Researcher: What chemical problem does this site pose? The target is a DUF1934 domain-containing protein from Proteinivorax.

Target sequence: MDSINLIISSSQNNEGERSNIQVDAKGKLYTKSGTDYIVYDEPEGTGLDGTTTTVKVKEGKVTLIRSGMTNMKQIFFPGEKTESIYKTPYGNFLVEVDAQNVEVQKFDNEIKIYLEYNLRVAGESVGHQTLNLTAIKP

Starting minibinder: MRRRSPDMEIVRRGNRITVDLEAPDGSTVFIDLQFNPRNIRRLFLYLLTLAQEVLIEAIMEEIRR

Modelled complex:
């Protein structure tokens, strides 16, 4: 596993209500059988600090896996509507993703992931999302 | 590297909330969100996908002020 720095930027627009999130964290990167794995612990103090997040990248598909205090497996693949059960201390919620774009760029010292999708939680639309993840080797 | 307790700052301006959090390991979280006060359920559902109980409670308490 290689140590990496992670910059994760997400934005949402729901009927003109805009939100932005940026996370700067440390993680690990490894590749096995043509699949890249980015692994990080959620930052302490967010309430996810008992959760490990894994981002799998293979052949135009990105899978987000959270395990620990929260549990989820969500697939992002263009043109597919996917569902997951997001298990939290507040209960279990059906999460539905309609991904319009999944892009992965690999460079010598970094991997860049771009996701564009519509998100529904418990049957309610919570907006159009974009996510940019950059994993940078020191 | 010296570890310290998480620091969190939350500021509300109308229907906009910002959160700055710095974890002991130097990791950071910044949130800048706009919400509809007539649909707090949608905000809660969105926050479930982003933040855990501590952030949700802090944001919801700030909305009630």
């Amino acid at each position: 596993m290689d140590s990496i720095n992670l910059i994760i930027s997400s934005s949402q627009n729901n009927e003109g209500e805009r939100s932005n999130i940026q996370v700067d964290a440390k993680g690990k990167l490894y590749t096995k059988s043509g699949t890249d794995y980015i692994v990080y612990d959620e930052p302490e103090g967010t309430g996810l600090d008992g959760t490990t997040t894994t981002v799998k990248v293979k052949e135009g598909k990105v899978t987000l896996i959270r395990s620990g205090m929260t549990n989820m497996k969500q697939i992002f693949f263009p043109g597919e509507k996917t569902e997951s059960i997001y298990k939290t201390p507040y209960g279990n919620f059906l999460v539905e993703v309609d991904a319009q774009n999944v892009e992965v760029q690999k460079f010598d010292n970094e991997i860049k992931i771009y996701l564009e999708y519509n998100l529904r939680v418990a049957g309610e639309s919570v907006g159009h999302q974009t996510l940019n993840l950059t994993a940078i080797k020191p | 590297m010296r570890r310290r307790s998480p620091d969190m700052e939350i500021v509300r301006r109308g229907n906009r909330i910002t959160v700055d959090l710095e974890a002991p390991d130097g990791s950071t979280v910044f949130i800048d969100l706009q919400f509809n006060p007539r649909n707090i359920r949608r905000l809660f559902l969105y926050l479930l996908t982003l933040a855990q109980e501590v952030l949700i409670e802090a944001i919801m308490e700030e909305i009630r002020r």

Modeller: A binder must satisfy the backbone hydrogen bonds of an exposed strand edge while covering the greasy side chains beside it. The starting binder pairs its third strand with target R18 to D24, lays its first helix against target F93, L119 and V121, and meets target loop residues T46 and Y90 with its second helix. All structures and outcomes here are predictions, untested by experiment.

Researcher: Taking that binder as the parent sequence, what does F30L/N36L/L55D do?

Modeller: Predicted affinity is far lower, and the mutant cannot be placed reliably. Binder F30 originally pairs with target Q22, while binder N36 and L55 rest against target E17 and T46. Putting a charge at 55 may be costly, but the three changes cannot be separated.

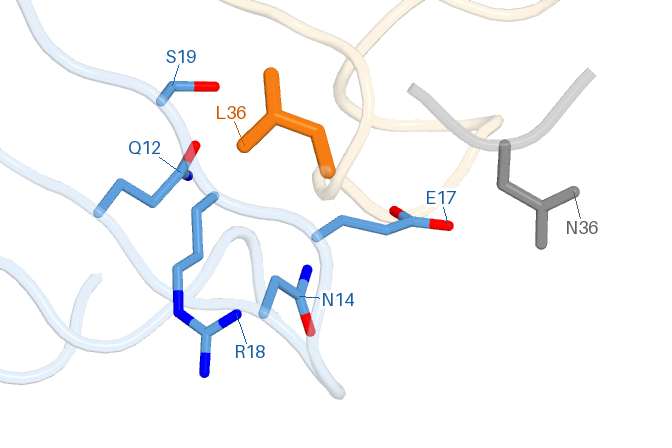
Binder N36L overlaid on the parent pose near target N14 and E17, with the old side chain gray, the new orange and target residues blue. Here and below, any dashes link polar atoms that lie close in one sampled model; a bond that most other predictions lack is treated as absent in the text.

Researcher: What about V29I/L33I/Q52P?

Modeller: This mutant is more likely to bind, by the model, and becomes the parent sequence. In the third strand, I29 keeps target V23 but loses target P43, and I33 only grazes target S19. Loop residue P52 gives up glutamine's backbone hydrogen bond to target T46. These thinner contacts do not explain the gain; proline may help by stiffening the turn between the helices.

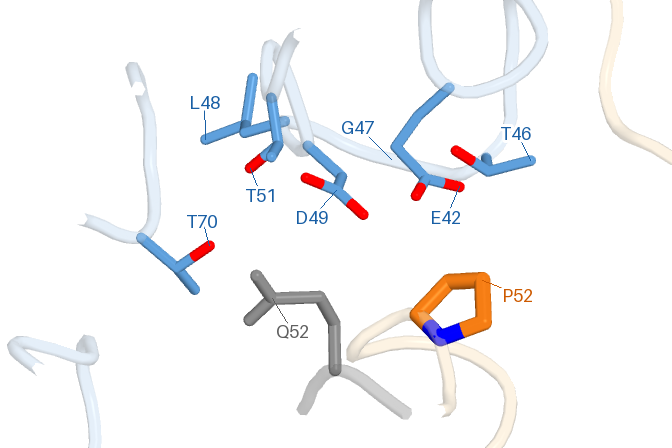
Binder Q52P beside target E42, T46, G47 and L48.

Researcher: And T49V/E57N, one change in each helix?

Modeller: Predicted affinity is about the same, so neither is kept. Binder V49 adds target Y86 to its packing on target L119, and N57 preserves the hydrogen bond to target Y90, which apparently needs no charge.

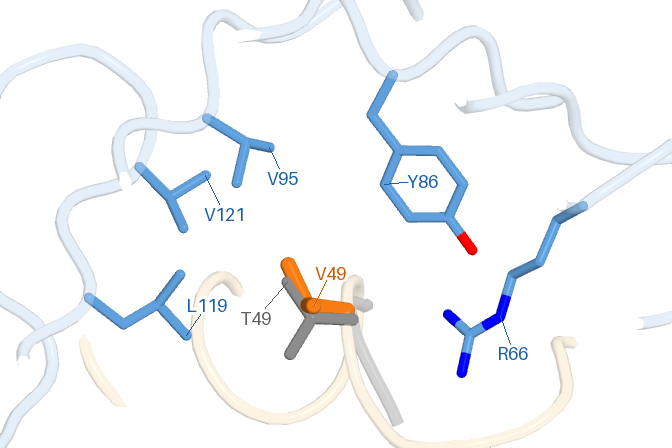
Binder T49V among target R66, Y86 and L119.

Researcher: How does I33L/I40P/Y46F fare?

Modeller: By the model it is about as likely to bind, and the parent sequence stays. Binder L33 rests on target S19, and position 40 still has no lasting contact. In the first helix, F46 keeps target Q12, S19 and Q129 while trading target V126 for I21, suggesting that the ring matters more than the hydroxyl.

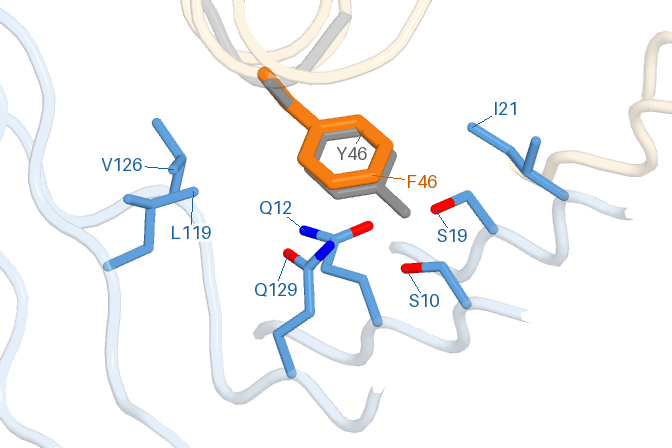
Binder Y46F near target Q12, S19, I21 and Q129.

Researcher: What happens with F30L/L45I/E53D?

Modeller: Predicted affinity is much lower. Binder L30 retains the strand pairing, and D53 even gains hydrogen bonds to target T46 and Y90. In the first helix, however, I45 loses target F93 and meets target V126 instead. Isoleucine branches closer to the backbone than leucine and may fit this patch poorly, though the other changes could contribute.

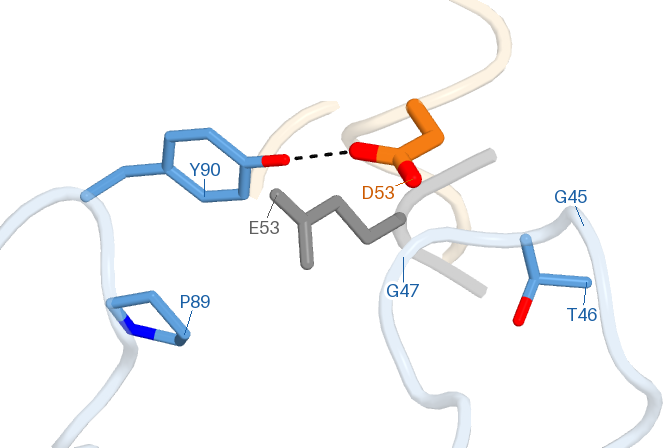
Binder E53D with target T46, G47 and Y90.

Researcher: And R42L/L45M, both in the first helix?

Modeller: The mutant is less likely to bind, by the model. Binder R42 forms a salt bridge with target E17 and hydrogen bonds to target Q12 and the backbone of target S125 and V126. Leucine's side chain can make none of these and simply leans on target E124. Binder M45 keeps target F93 and V121, so the missing arginine seems the likelier cause.

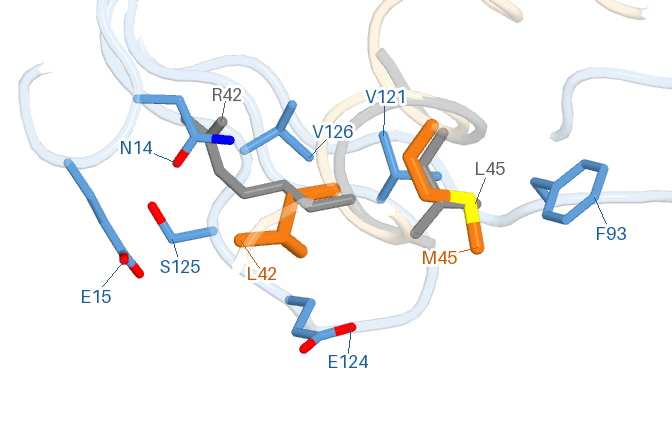
Binder R42L/L45M near target F93, V121, E124 and V126.

Researcher: What comes of T28N/R42W/L50E?

Modeller: Far lower predicted affinity, with no dependable binding arrangement. The changes remove the binder's T28 hydroxyl, which bonds to target D24, and its R42 network. They also put an acid where binder L50 touches target S10 and I21. Burying that charge could be expensive, but any of the three may be responsible.

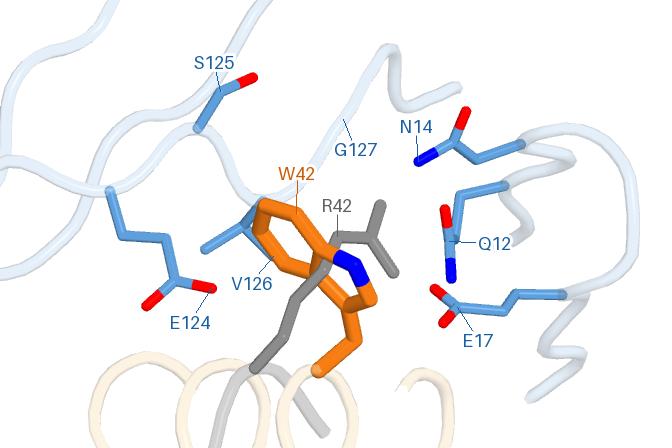
Binder R42W overlaid on the parent pose near target Q12, E17 and V126.

Researcher: How about T28Y/L50Q/V54T?

Modeller: By the model, this one is far less likely to bind. The binder shifts, with Y28 pairing to target Q22 instead of D24. Binder Q50 finds a hydrogen bond to target Y117, and T54, in the second helix, moves from target T46 to L48. The new contacts apparently cannot make up for a displaced strand.

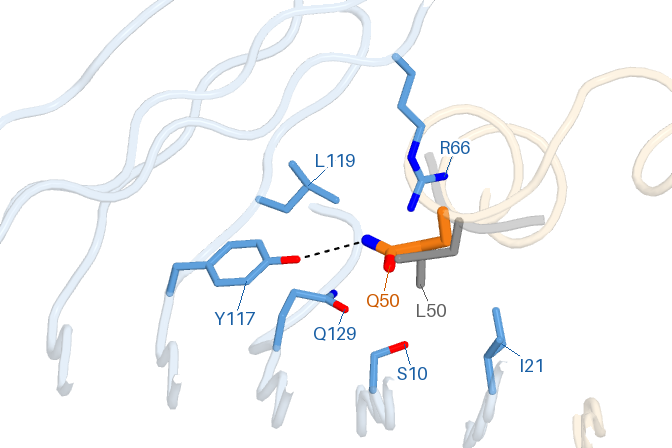
Binder L50Q among target I21, R66 and Y117.

Researcher: What does T28S/R42M/L48F give?

Modeller: Predicted affinity is far lower, and no trustworthy complex emerges. Serine keeps a hydroxyl at binder position 28, but methionine cannot replace arginine's salt bridge. Phenylalanine might also crowd the spot where binder L48 meets target Y90 and F93. These remain guesses.

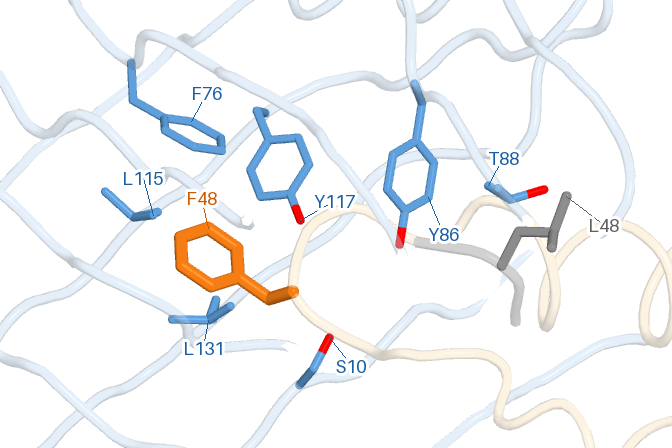
Binder L48F overlaid on the parent pose, with target F76, Y86 and Y117.

Researcher: And I33V/E57S?

Modeller: Predicted affinity is lower, so the parent sequence stands. Binder V33 sits against target S19, but S57 loses glutamate's hydrogen bond to target Y90. Serine may be too short to reach that hydroxyl from the second helix.

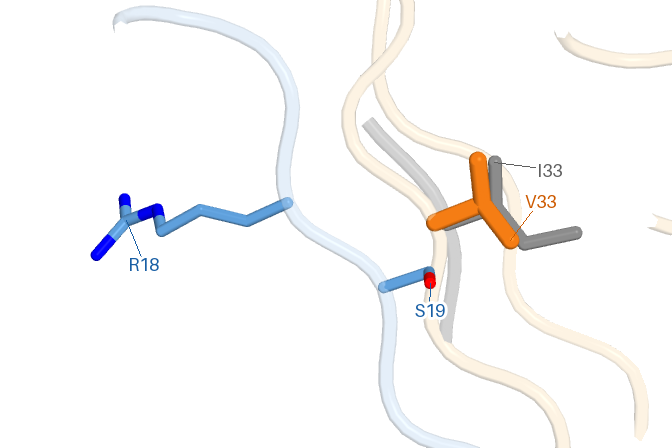
Binder I33V beside target R18 and S19.

Researcher: What about E53P/E57D, both in the second helix?

Modeller: Predicted affinity is higher, and both changes join the parent sequence. Where binder E53 touches only target Y90, P53 also fits against target G47 and L48, and its backbone hydrogen-bonds to that tyrosine. Binder D57 keeps its own bond to target Y90 and adds packing. Proline suits the start of a helix, and its ring plausibly fills the space between the two target loops, although the gain belongs to the pair.

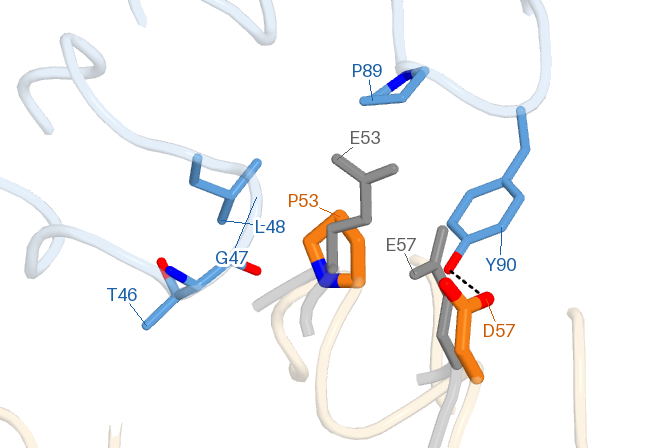
Binder E53P/E57D with target G47, L48 and Y90.

Researcher: How does R4Y/I29N/D32S compare?

Modeller: It is much less likely to bind, by the model. Binder Y4 loses arginine's faint touch on target E44 and G45. Binder N29 leaves target V23 for A25 and P43, while binder S32 pairs with target Q22 instead of N20. The strand has slipped by two residues, perhaps because polar asparagine cannot anchor it as isoleucine does.

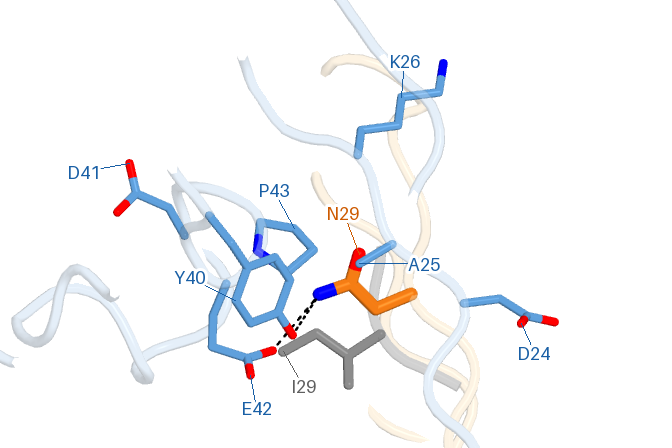
Binder I29N near target A25 and P43, with the old binder overlaid on the new pose.

Researcher: And A23P/P24V/V54T?

Modeller: Predicted affinity is far lower, and the binder's placement becomes uncertain. In the parent sequence, A23 touches target P43, P24 brushes target E44, and V54 lies against target T46. Moving the proline may distort the turn into the pairing strand. Both mutants carrying the more polar T54 fare badly, but neither isolates it.

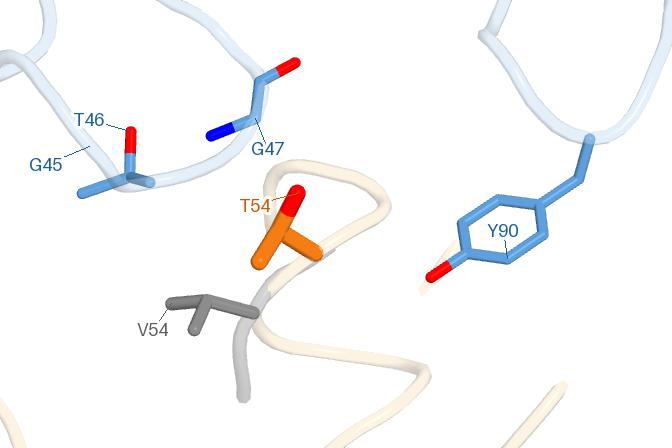
Binder V54T overlaid on the parent pose near target T46 and Y90.

Researcher: What does L48I/L50H/V54I do?

Modeller: The model makes it more likely to bind, and it becomes the parent sequence. Binder I48 keeps target F93 but loses target Y90, and I54 preserves the packing and backbone bond with target T46. Binder H50 exchanges leucine's packing for light contact with target S10, I21, Y117, L119 and Q129, a mixed surface that may suit a polar ring. Elsewhere, binder R3 gains a salt bridge to target E44. No single contact clearly explains the improvement.

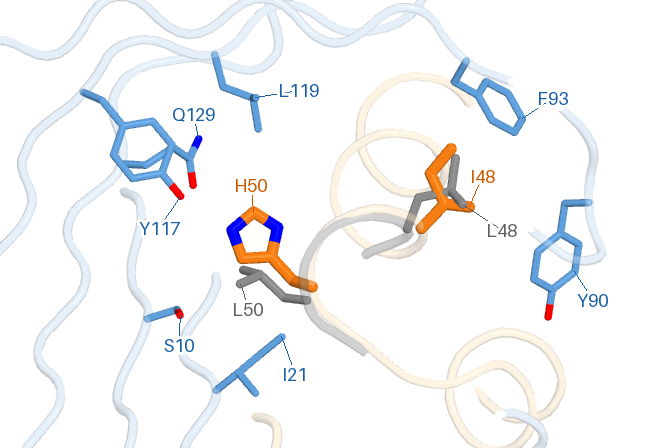
Binder L48I/L50H among target S10, I21, F93 and Y117.

Researcher: What about E22R/I31V/N36D?

Modeller: Predicted affinity is essentially unchanged, so nothing carries forward. Binder position 22, in the second strand, makes no stable contact either way. The smaller V31 still reaches target I21, and loop residue D36 still touches target E17.

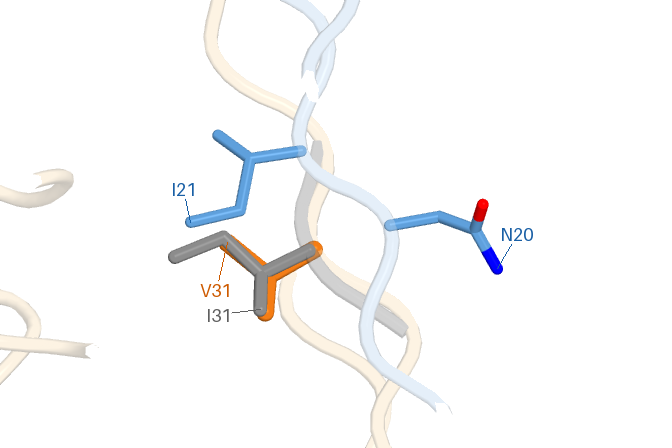
Binder I31V beside target N20 and I21.

Researcher: And I31V/N36D/T49M?

Modeller: It is about as likely to bind as the parent sequence, by the model, and is not kept. Binder T49 touches only target Y86, whereas the longer methionine also reaches target M72, V95 and V121. Binder V31 holds target I21, but D36 puts a negative charge near target E17, which might offset the added packing.

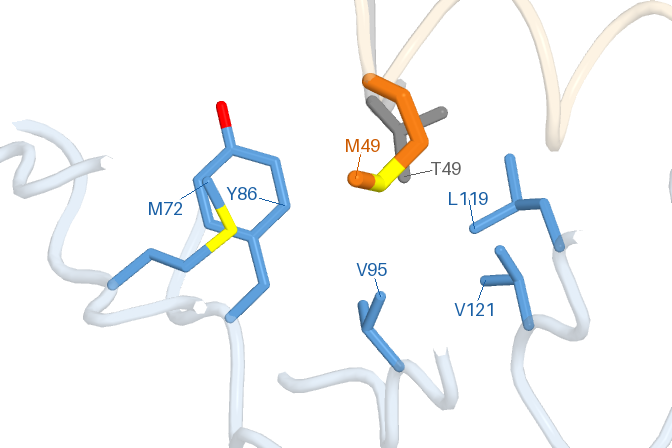
Binder T49M among target M72, Y86, V95 and V121.

Researcher: Then what does I31V/T49M do without the aspartate?

Modeller: Predicted affinity again stays level, and the parent sequence remains. Binder V31 and M49 make the same contacts as in the previous mutant, so repulsion from D36 does not seem to be hiding a gain. More hydrophobic contact brings no evident benefit here, at least alongside V31.

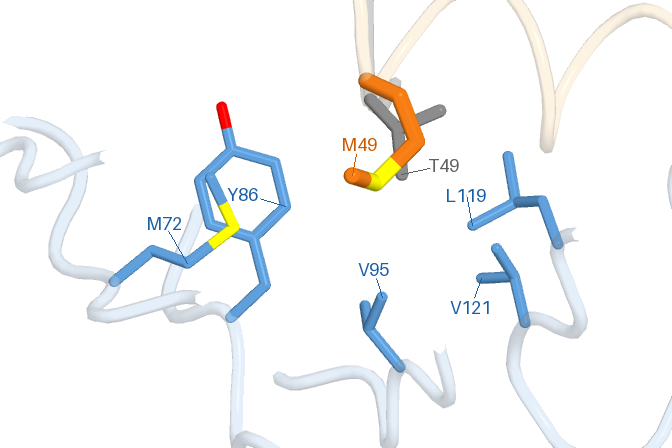
Binder T49M with target M72, Y86, L119 and V121.

Researcher: How does N39Q/E62Q fare?

Modeller: There is no appreciable difference in predicted affinity, and neither change is kept. Binder loop residue N39 only skims target E17 and E124, and glutamine retains the first of these. Position 62 in the second helix has no persistent target contact.

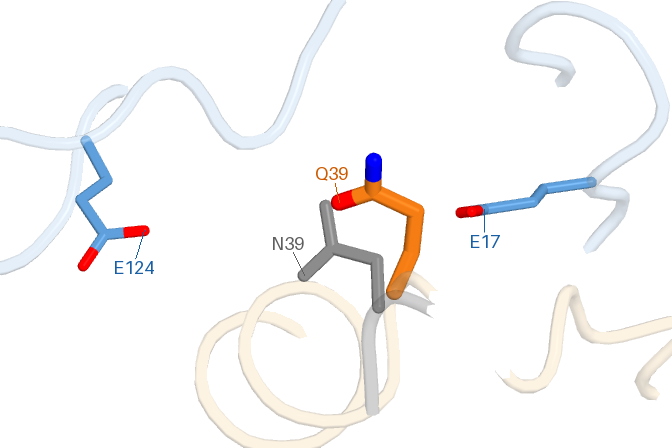
Binder N39Q near target E17 and E124.

Researcher: Which design is best overall?

Modeller: The one combining V29I/L33I/Q52P, E53P/E57D and L48I/L50H/V54I. Its predicted affinity is far higher than the starting binder's, and its interface is modelled with confidence.

Final sequence: MRRRSPDMEIVRRGNRITVDLEAPDGSTIFIDIQFNPRNIRRLFLYLITHAPPILIDAIMEEIRR

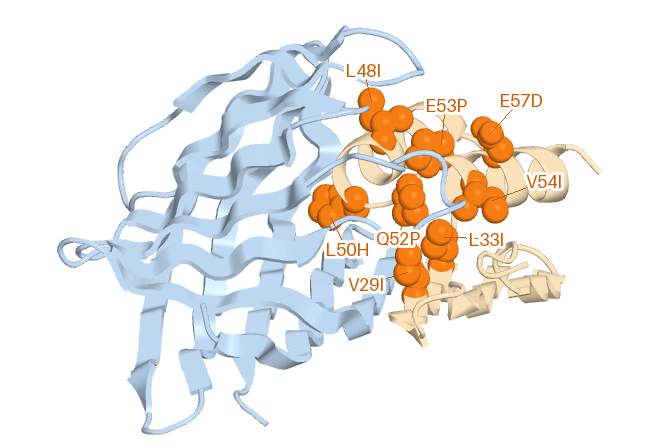
The final complex, with the target pale blue, the binder pale orange and side chains that differ from the start as orange spheres.

Researcher: So what does this target want from a binder?

Modeller: The predictions favor a strand held in register, with binder T28, F30, D32 and Q34 pairing to target D24, Q22, N20 and R18. Between them, aliphatic side chains at binder 29, 31 and 33 cover target V23, I21 and S19.

In the binder's first helix, they favor arginine at 42 for target E17, leucine at 45 and an aliphatic residue at 48 for target F93, and an aromatic ring at 46. Histidine is accommodated at 50, and 49 accepts threonine, valine or methionine. Against the target loops, they favor prolines at binder 52 and 53, a branched hydrophobic residue at 54 for target T46, and a side chain at 57 that can hydrogen-bond to target Y90.

Because the changes come in groups, the warnings are inferences. The predictions argue against replacing binder T28, F30, R42 or L45, moving the proline at 24, or introducing asparagine at 29, glutamate or glutamine at 50, threonine at 54, aspartate at 55 or serine at 57.